# A helical minibinder and its interface with a crab protein

## The starting interface

The starting design was an 86-residue minibinder that laid its first and third helices against the abnormal spindle-like microcephaly-associated protein of Eubrachyura, possibly a single domain of it.

Target sequence: MLQLLLCYNPLWLRVAMETVYGELLHLASNSDITGITHYLINRLLNNPDIAAAHAHPTVPHCYRPGYEAAIKTFQLKKFLLLVLFLDRAKEARLIDHDPCLFRKNSEHKTSRDILVAFAMHFLQGIGDITKHLAHLGYIVSHRQAFLDEFDFAVTNLPTDLRCGVRLA

Starting binder: SEAEIESLLSQVKEALQAFQALFRSGNHHSHHFFRELRRIEREYRRIRRELEKFDADDNFDVKLALILIDILIELDEDIERQRRRR

Co-folded model of the target and the binder:
Amino acid sequence: MLQLLLCYNPLWLRVAMETVYGELLHLASNSDITGITHYLINRLLNNPDIAAAHAHPTVPHCYRPGYEAAIKTFQLKKFLLLVLFLDRAKEARLIDHDPCLFRKNSEHKTSRDILVAFAMHFLQGIGDITKHLAHLGYIVSHRQAFLDEFDFAVTNLPTDLRCGVRLA
Amino acid sequence: SEAEIESLLSQVKEALQAFQALFRSGNHHSHHFFRELRRIEREYRRIRRELEKFDADDNFDVKLALILIDILIELDEDIERQRRRR
């Protein structure tokens, strides 16, 4: 999961995370992969509220039944939100100079490839997840109208991101 | 039943289309916009309750629909929070 998201250009990934979580990330630069990875672990892979709700009453770092299902559903939801936002934000040219969505040396170069790779590792037996999304009215493409409705402002970034980001 | 699921999935598609149309209409700060946003949210919550009667582990389309509904409800709540901060 995390390795798939790190295929994205860090500038795009920062914009997506700041928008989805409604917070400013405190990064050393727009290319601070270490800082972005830290935020992904804390916001995508971990959830303190789910951990607290399923904490074992007497054994530290152990969880009651239902934790794994709850955390996996949370992770699936946030992963999909990030990937679908990035697909649409790129198509909408949310960043004025329109940098590449994926890093130069990334293994995957399309949003479809990211979703297919994710489904193969985490969603056994469902086949092409993009066909399931299409059934619900969402077409995965660089020109999806669905996310045109998202009027996101990127405010008070710790780095000089403003020169490359269109504010709504 | 399968027929009930397909009807609910079609209702998810219609609600998603209504959501998209509302945002295209343009005036995101009007009382009309927020009234319609809350109406769509209520529809999402109703569809969610109906879909939860089915085992999502046995039907991926049900699982995916529930996730998308939760995403859109979360977005609605974020929009409402931003409105109140003003």

Nothing here was measured: the structures were computed, and every binding outcome was inferred from them.

The binder's Leu9, Lys13, Leu64, Ala65 and Leu68 gathered around target Leu136, while its Phe60 and Asp61 met target His132. Farther along helix 3, Ile67, Asp70, Ile71 and Glu74 surrounded target Lys77. Each trial made replacements in the best binder so far, which we will call the template.

## The contacts around target His132 and Leu136

The first trial was Leu64Tyr, replacing a helix 3 leucine that rested against target His132, Leu133 and Leu136. Next to the template, the variant was predicted to bind worse. It had no reliable placement on the target, so we can only infer that a larger ring with a polar tip suited this spot less well than leucine.

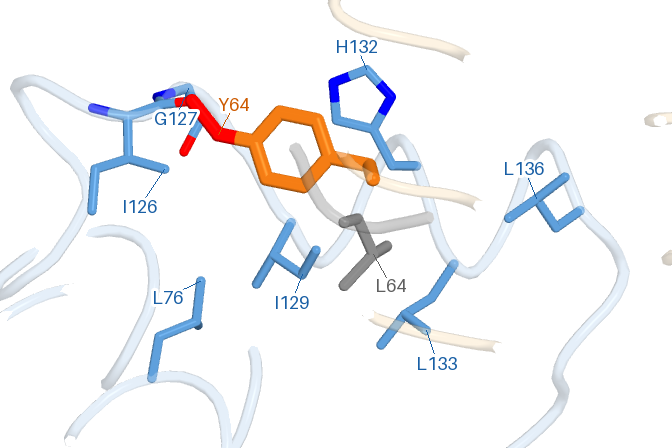
Leu64Tyr, with the old side chain in gray, the new one in orange, and target residues including His132, Leu133 and Leu136 in blue. Each close-up shows one of several predicted models, with close polar atoms joined by dashes; the text follows the consensus of the predictions, so the two can differ.

Leu64His+Leu72Val changed the same leucine along with another on helix 3 that had no lasting target contact. Against the template, predicted binding was far weaker. The new contacts were uncertain. Histidine may have been too polar for the target's leucines, though valine, a poorer helix former, could also have contributed.

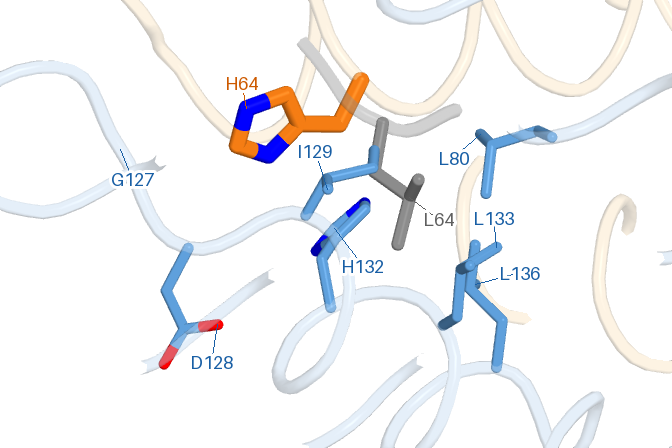
Leu64His beside target Ile129, His132, Leu133 and Leu136.

Lys13Ile+Leu64Ser altered two residues touching target Leu136, one from each contacting helix. The variant's affinity was estimated to be far lower than the template's. No trustworthy arrangement emerged. A small, polar serine would probably leave leucine's space unfilled, but its effect could not be separated from that of Ile13.

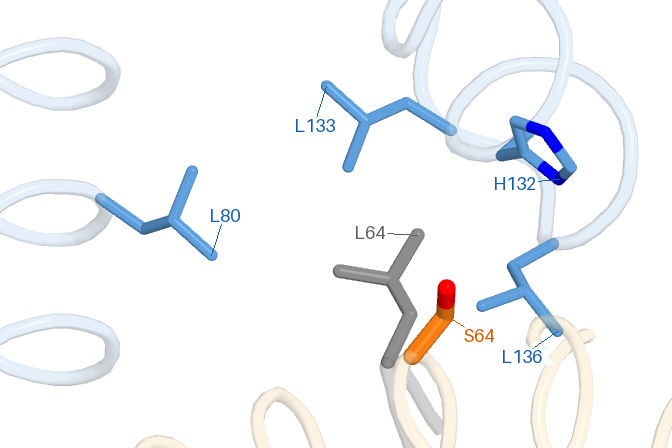
Leu64Ser overlaid on the template's pose, with target Leu80, His132, Leu133 and Leu136.

Lys13Phe+Leu64Ile gave those same two neighbours of target Leu136 hydrophobic replacements. For this variant, computed affinity versus the template was much lower. Its position on the target was unresolved. Isoleucine matches leucine in size but branches closer to the backbone, so shape may have mattered, as may the new ring at position 13.

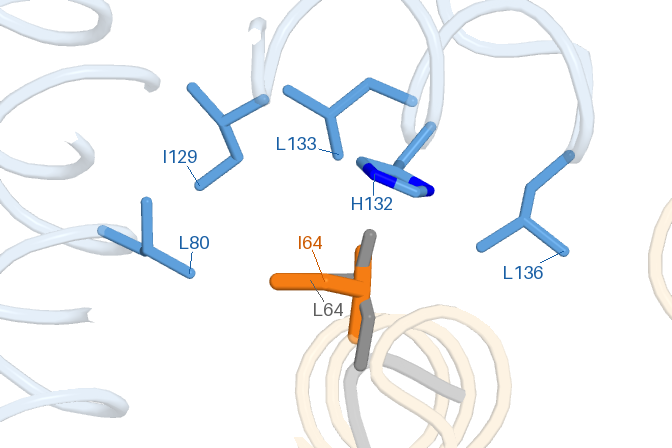
Leu64Ile among target Ile129, His132, Leu133 and Leu136.

Phe23Met+Phe60Tyr replaced a helix 1 ring lying against target Glu149 and a helix 3 ring touching target Ile126 and His132. Compared with the template, the variant was expected to bind less well. Without a dependable model of the complex, either the lost ring at 23 or the added hydroxyl at 60 remained a plausible cause.

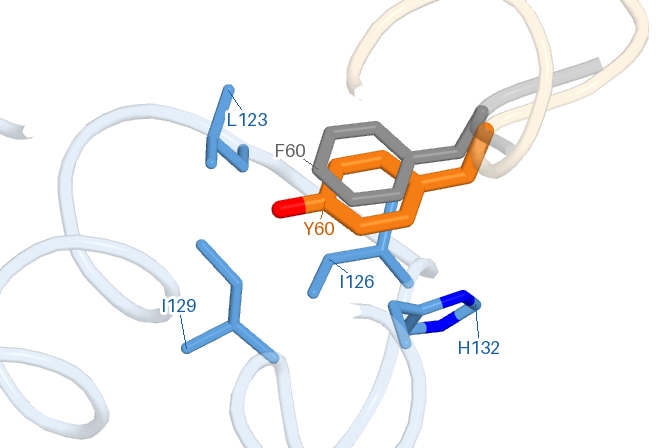
Phe60Tyr superimposed on the template's pose, near target Leu123, Ile126, Ile129 and His132.

## Across the face of helices 1 and 3

In Asp61Thr+Ile71Tyr, the aspartate had hydrogen-bonded to target His132, and the isoleucine had leaned on target Lys77 and Leu81. Modelled binding came out weaker than the template's. The variant could not be placed with confidence. Threonine may have given up the hydrogen bond, or tyrosine may have been too bulky against the target helix.

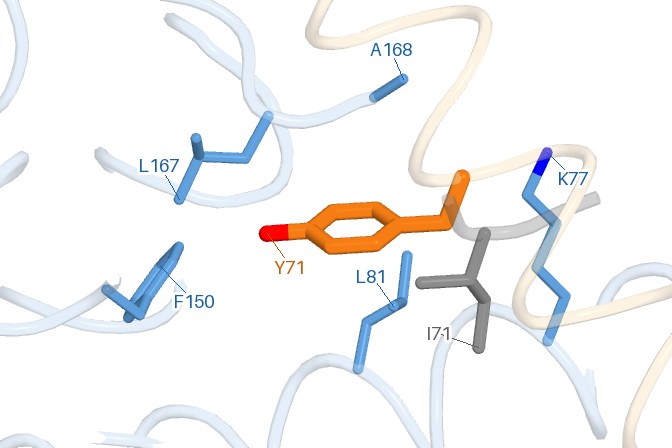
Ile71Tyr with target Lys77, Leu81, Phe150, Leu167 and Ala168.

Leu16Met+Leu64Asn paired a helix 1 residue lying over target Gly137 with the leucine touching target His132, Leu133 and Leu136. Affinity was estimated to fall below that of the template. The contacts could not be established, but putting a polar amide against two leucines seemed a likelier cost than the conservative move to methionine.

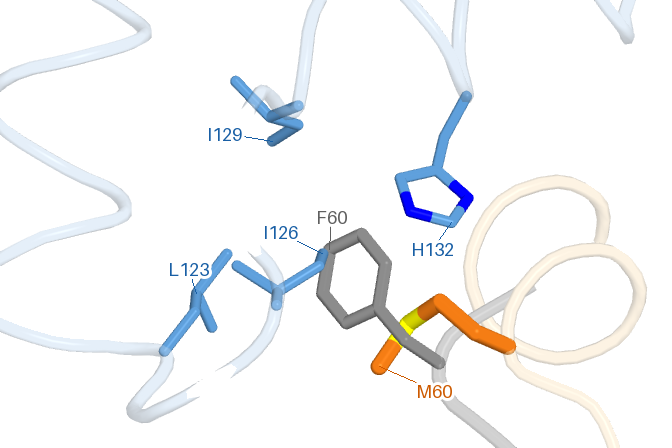

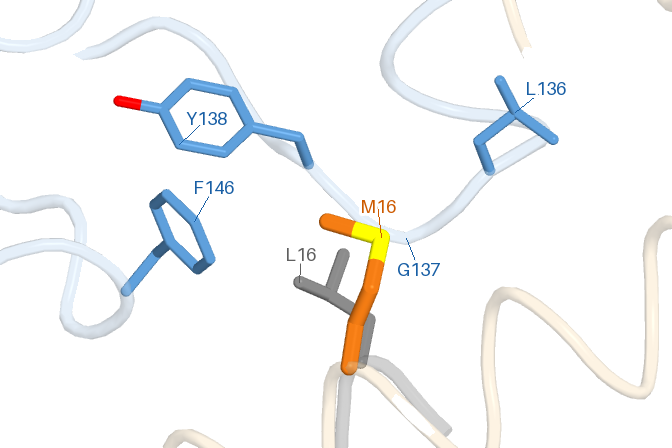

Leu16Met laid onto the template's pose, beside target Leu136, Gly137, Tyr138 and Phe146.

Glu6Arg+Leu75Phe changed a helix 1 glutamate that hydrogen-bonded to target His135 and a helix 3 leucine with no regular target partner. This variant's predicted affinity, relative to the template, was similar. The binder shifted, Arg6 held no consistent contact, and Phe75 reached target Leu81 and Phe85. New hydrophobic packing may have offset the lost hydrogen bond. Neither replacement was kept.

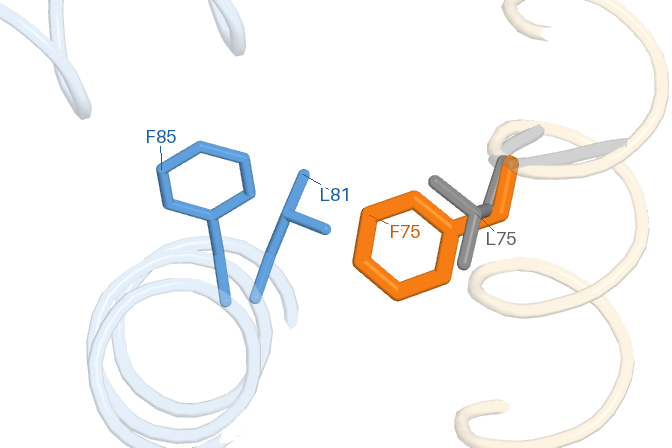
Leu75Phe with target Leu81 and Phe85, the old binder laid onto the new pose.

Leu64Glu+Glu74Trp replaced the leucine beside target Leu133 and Leu136 and a helix 3 glutamate that formed a salt bridge with target Lys77. Next to the template, the variant was predicted to bind far worse. No convincing complex was obtained. Burying a carboxylate among leucines and removing a charge pair could each have been costly.

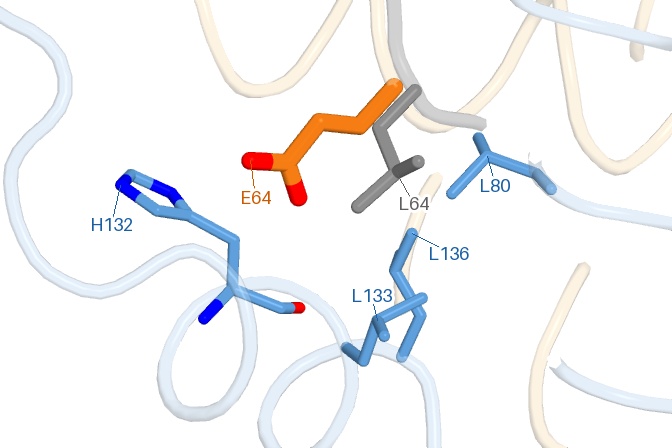
Leu64Glu overlaid on the template's pose, facing target Leu80, His132, Leu133 and Leu136.

Phe19Leu+Leu64Lys changed that leucine together with a helix 1 ring that only grazed target Phe146. Against the template, computed binding was weaker. The binder's placement was again doubtful. Lysine has a long hydrocarbon stem, but its charged tip was probably a poor match for this patch; the part played by Leu19 remained unknown.

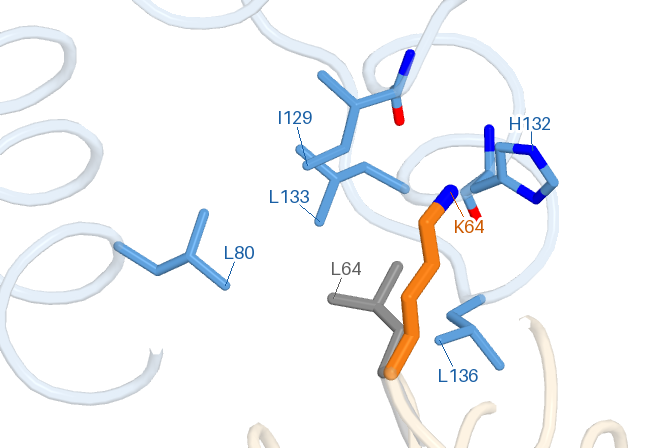
Leu64Lys set onto the template's pose, near target Ile129, His132, Leu133 and Leu136.

Phe60Gln+Ile71Leu altered the ring against target Ile126 and His132 and the isoleucine against target Lys77 and Leu81. The variant's affinity was estimated to be far below the template's. There were no reliable contacts to inspect. Loss of aromatic packing at 60 was a reasonable suspect, although leucine's different branching at 71 might also have hurt.

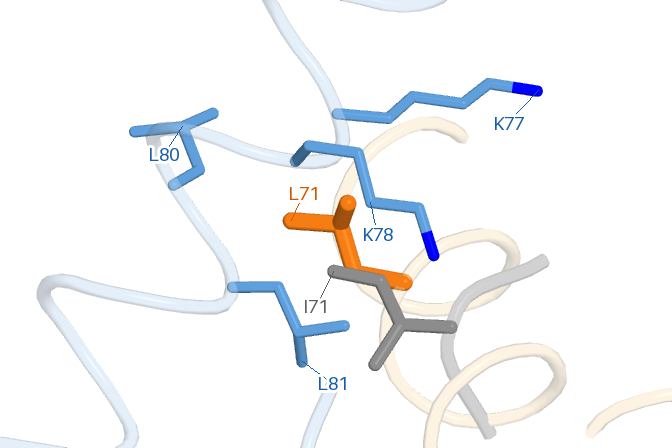
Ile71Leu beside target Lys77, Lys78, Leu80 and Leu81.

## The helix 3 side, toward target Lys77 and Val20

Ile71Ala+Asp78Ile replaced the same isoleucine on target Lys77 and Leu81 and, two turns along, an aspartate that just brushed target Val20. For this variant, predicted affinity versus the template was far higher, and it became the new template.

The binder settled differently. Ala71 still touched both partners, and Ile78 lay against target Tyr21. The binder's Leu9, Val12 and Ile67 gained contacts with target His135, Leu136 and Thr73, respectively. A small, helix-favoring alanine may have let the helices seat more closely, while isoleucine offered a nonpolar surface in place of a charge. Neither replacement could be credited alone.

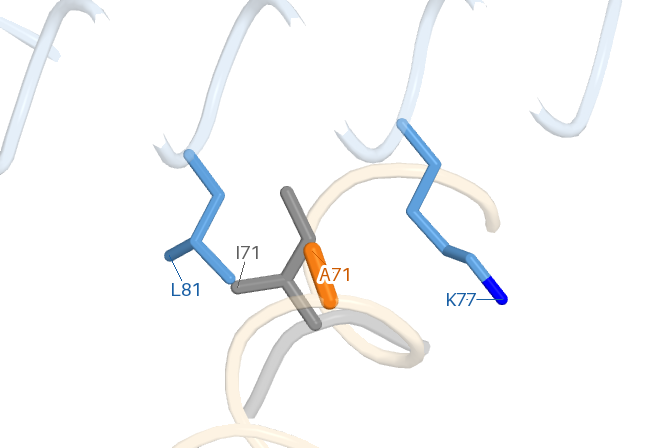
Ile71Ala with target Lys77 and Leu81.

Phe60Tyr+Ile78Phe changed the ring on target Ile126 and His132 and the new isoleucine on target Tyr21. Compared with the template, the variant was expected to bind worse. Tyr60 kept both partners, Phe78 spread across target Val20, Tyr21 and Gly22, and the binder's Arg24 approached the similarly charged target Arg88. These contacts did not clearly explain the decline.

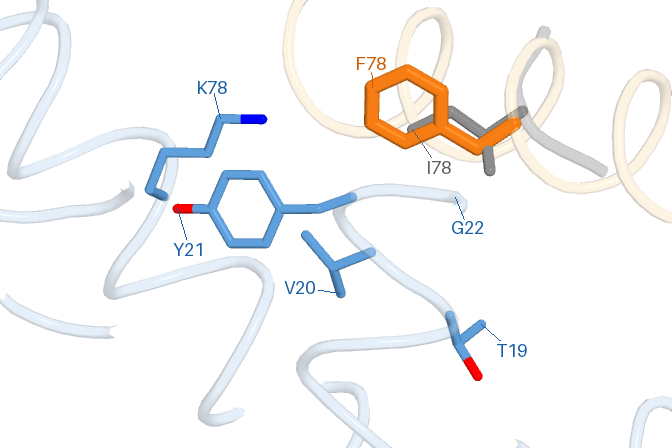
Ile78Phe near target Thr19, Val20, Tyr21, Gly22 and Lys78.

## The rim and the polar contacts

Phe23Leu+Asp58Lys replaced a helix 1 ring that by now only skimmed target Leu167 and a loop aspartate with no persistent target contact. Modelled binding was stronger than the template's, and both replacements were carried forward.

Neither new side chain held on to the target. Elsewhere, the binder's Arg24 formed a salt bridge with target Glu91 while nearing target Arg88, its Asp70 regained contact with target Lys77, and its Ile78 left target Tyr21. Any benefit was probably indirect, perhaps through altered charge or helix packing, and could not be assigned to one replacement.

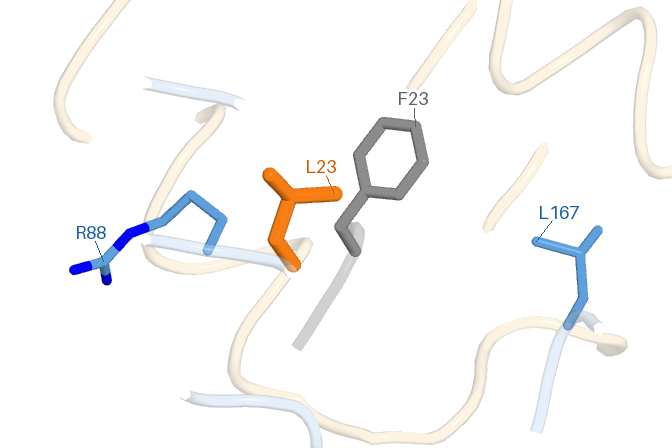
Phe23Leu with target Arg88 and Leu167.

Asp70Ser changed only the helix 3 aspartate resting on target Lys77. Affinity was estimated to be far lower than that of the template, which therefore stayed. Ser70 still touched the lysine and even hydrogen-bonded to it, but the binder moved. Its Leu68 gained target Leu80, His132 and Leu133, while its Leu16 lost target Gly137 and Tyr138 and its Arg24 lost the salt bridge to target Glu91. The negative charge near the lysine may have helped hold an orientation that a neutral hydroxyl could not.

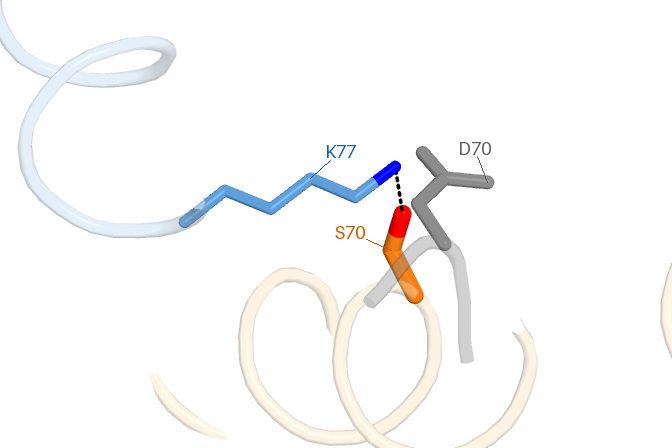
Asp70Ser beside target Lys77.

Leu16Thr replaced the helix 1 leucine lying across target Gly137 and Tyr138. For this variant, computed affinity relative to the template was higher, and the replacement was kept. Thr16 stayed against target Gly137 and hydrogen-bonded to the backbone of target Leu136. The binder's Lys13 traded target Gly137 for His135, while its Ala71 and Gln82 lost touch with target Leu81 and Leu167, respectively. Where a helix ends, backbone carbonyls often lack partners, so a short side chain bearing a hydroxyl plausibly suited this part of the target.

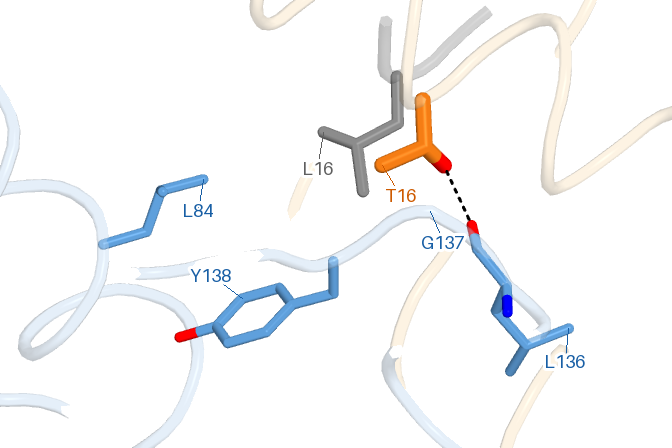
Leu16Thr among target Leu84, Leu136, Gly137 and Tyr138.

## The whole interface

The best design overall carried Leu16Thr+Phe23Leu+Asp58Lys+Ile71Ala+Asp78Ile and was predicted to bind far better than the start, with a confidently modelled interface.

Final binder: SEAEIESLLSQVKEATQAFQALLRSGNHHSHHFFRELRRIEREYRRIRRELEKFDADKNFDVKLALILIDALIELDEIIERQRRRR

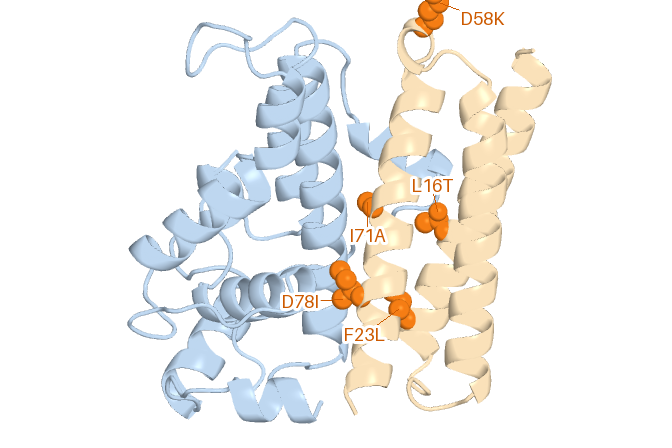
The final complex, with the target in pale blue, the binder in pale orange, and side chains that differ from the start as orange spheres.

The predictions favored a largely hydrophobic cradle for target Leu136, built from the binder's Leu9, Val12, Leu64, Ala65 and Leu68. Leucine was the preferred residue at 64: every aromatic, polar, charged or differently branched alternative tried there fared worse, although only tyrosine was tested alone. Beside this patch, they favored a small hydrogen-bonding threonine at 16 and, on evidence from paired replacements, keeping Phe60 and Asp61 against target His132.

Along helix 3, the favored design met target Lys77 with acidic Asp70 and Glu74, the latter also pairing with target Lys78. It combined a small alanine at 71 with a nonpolar isoleucine at 78, which finished against target Thr19, Val20 and Leu81. The predictions argued against disturbing Leu64, trading Asp70's charge for a hydroxyl and, less certainly, placing large rings at binder positions 71 or 78.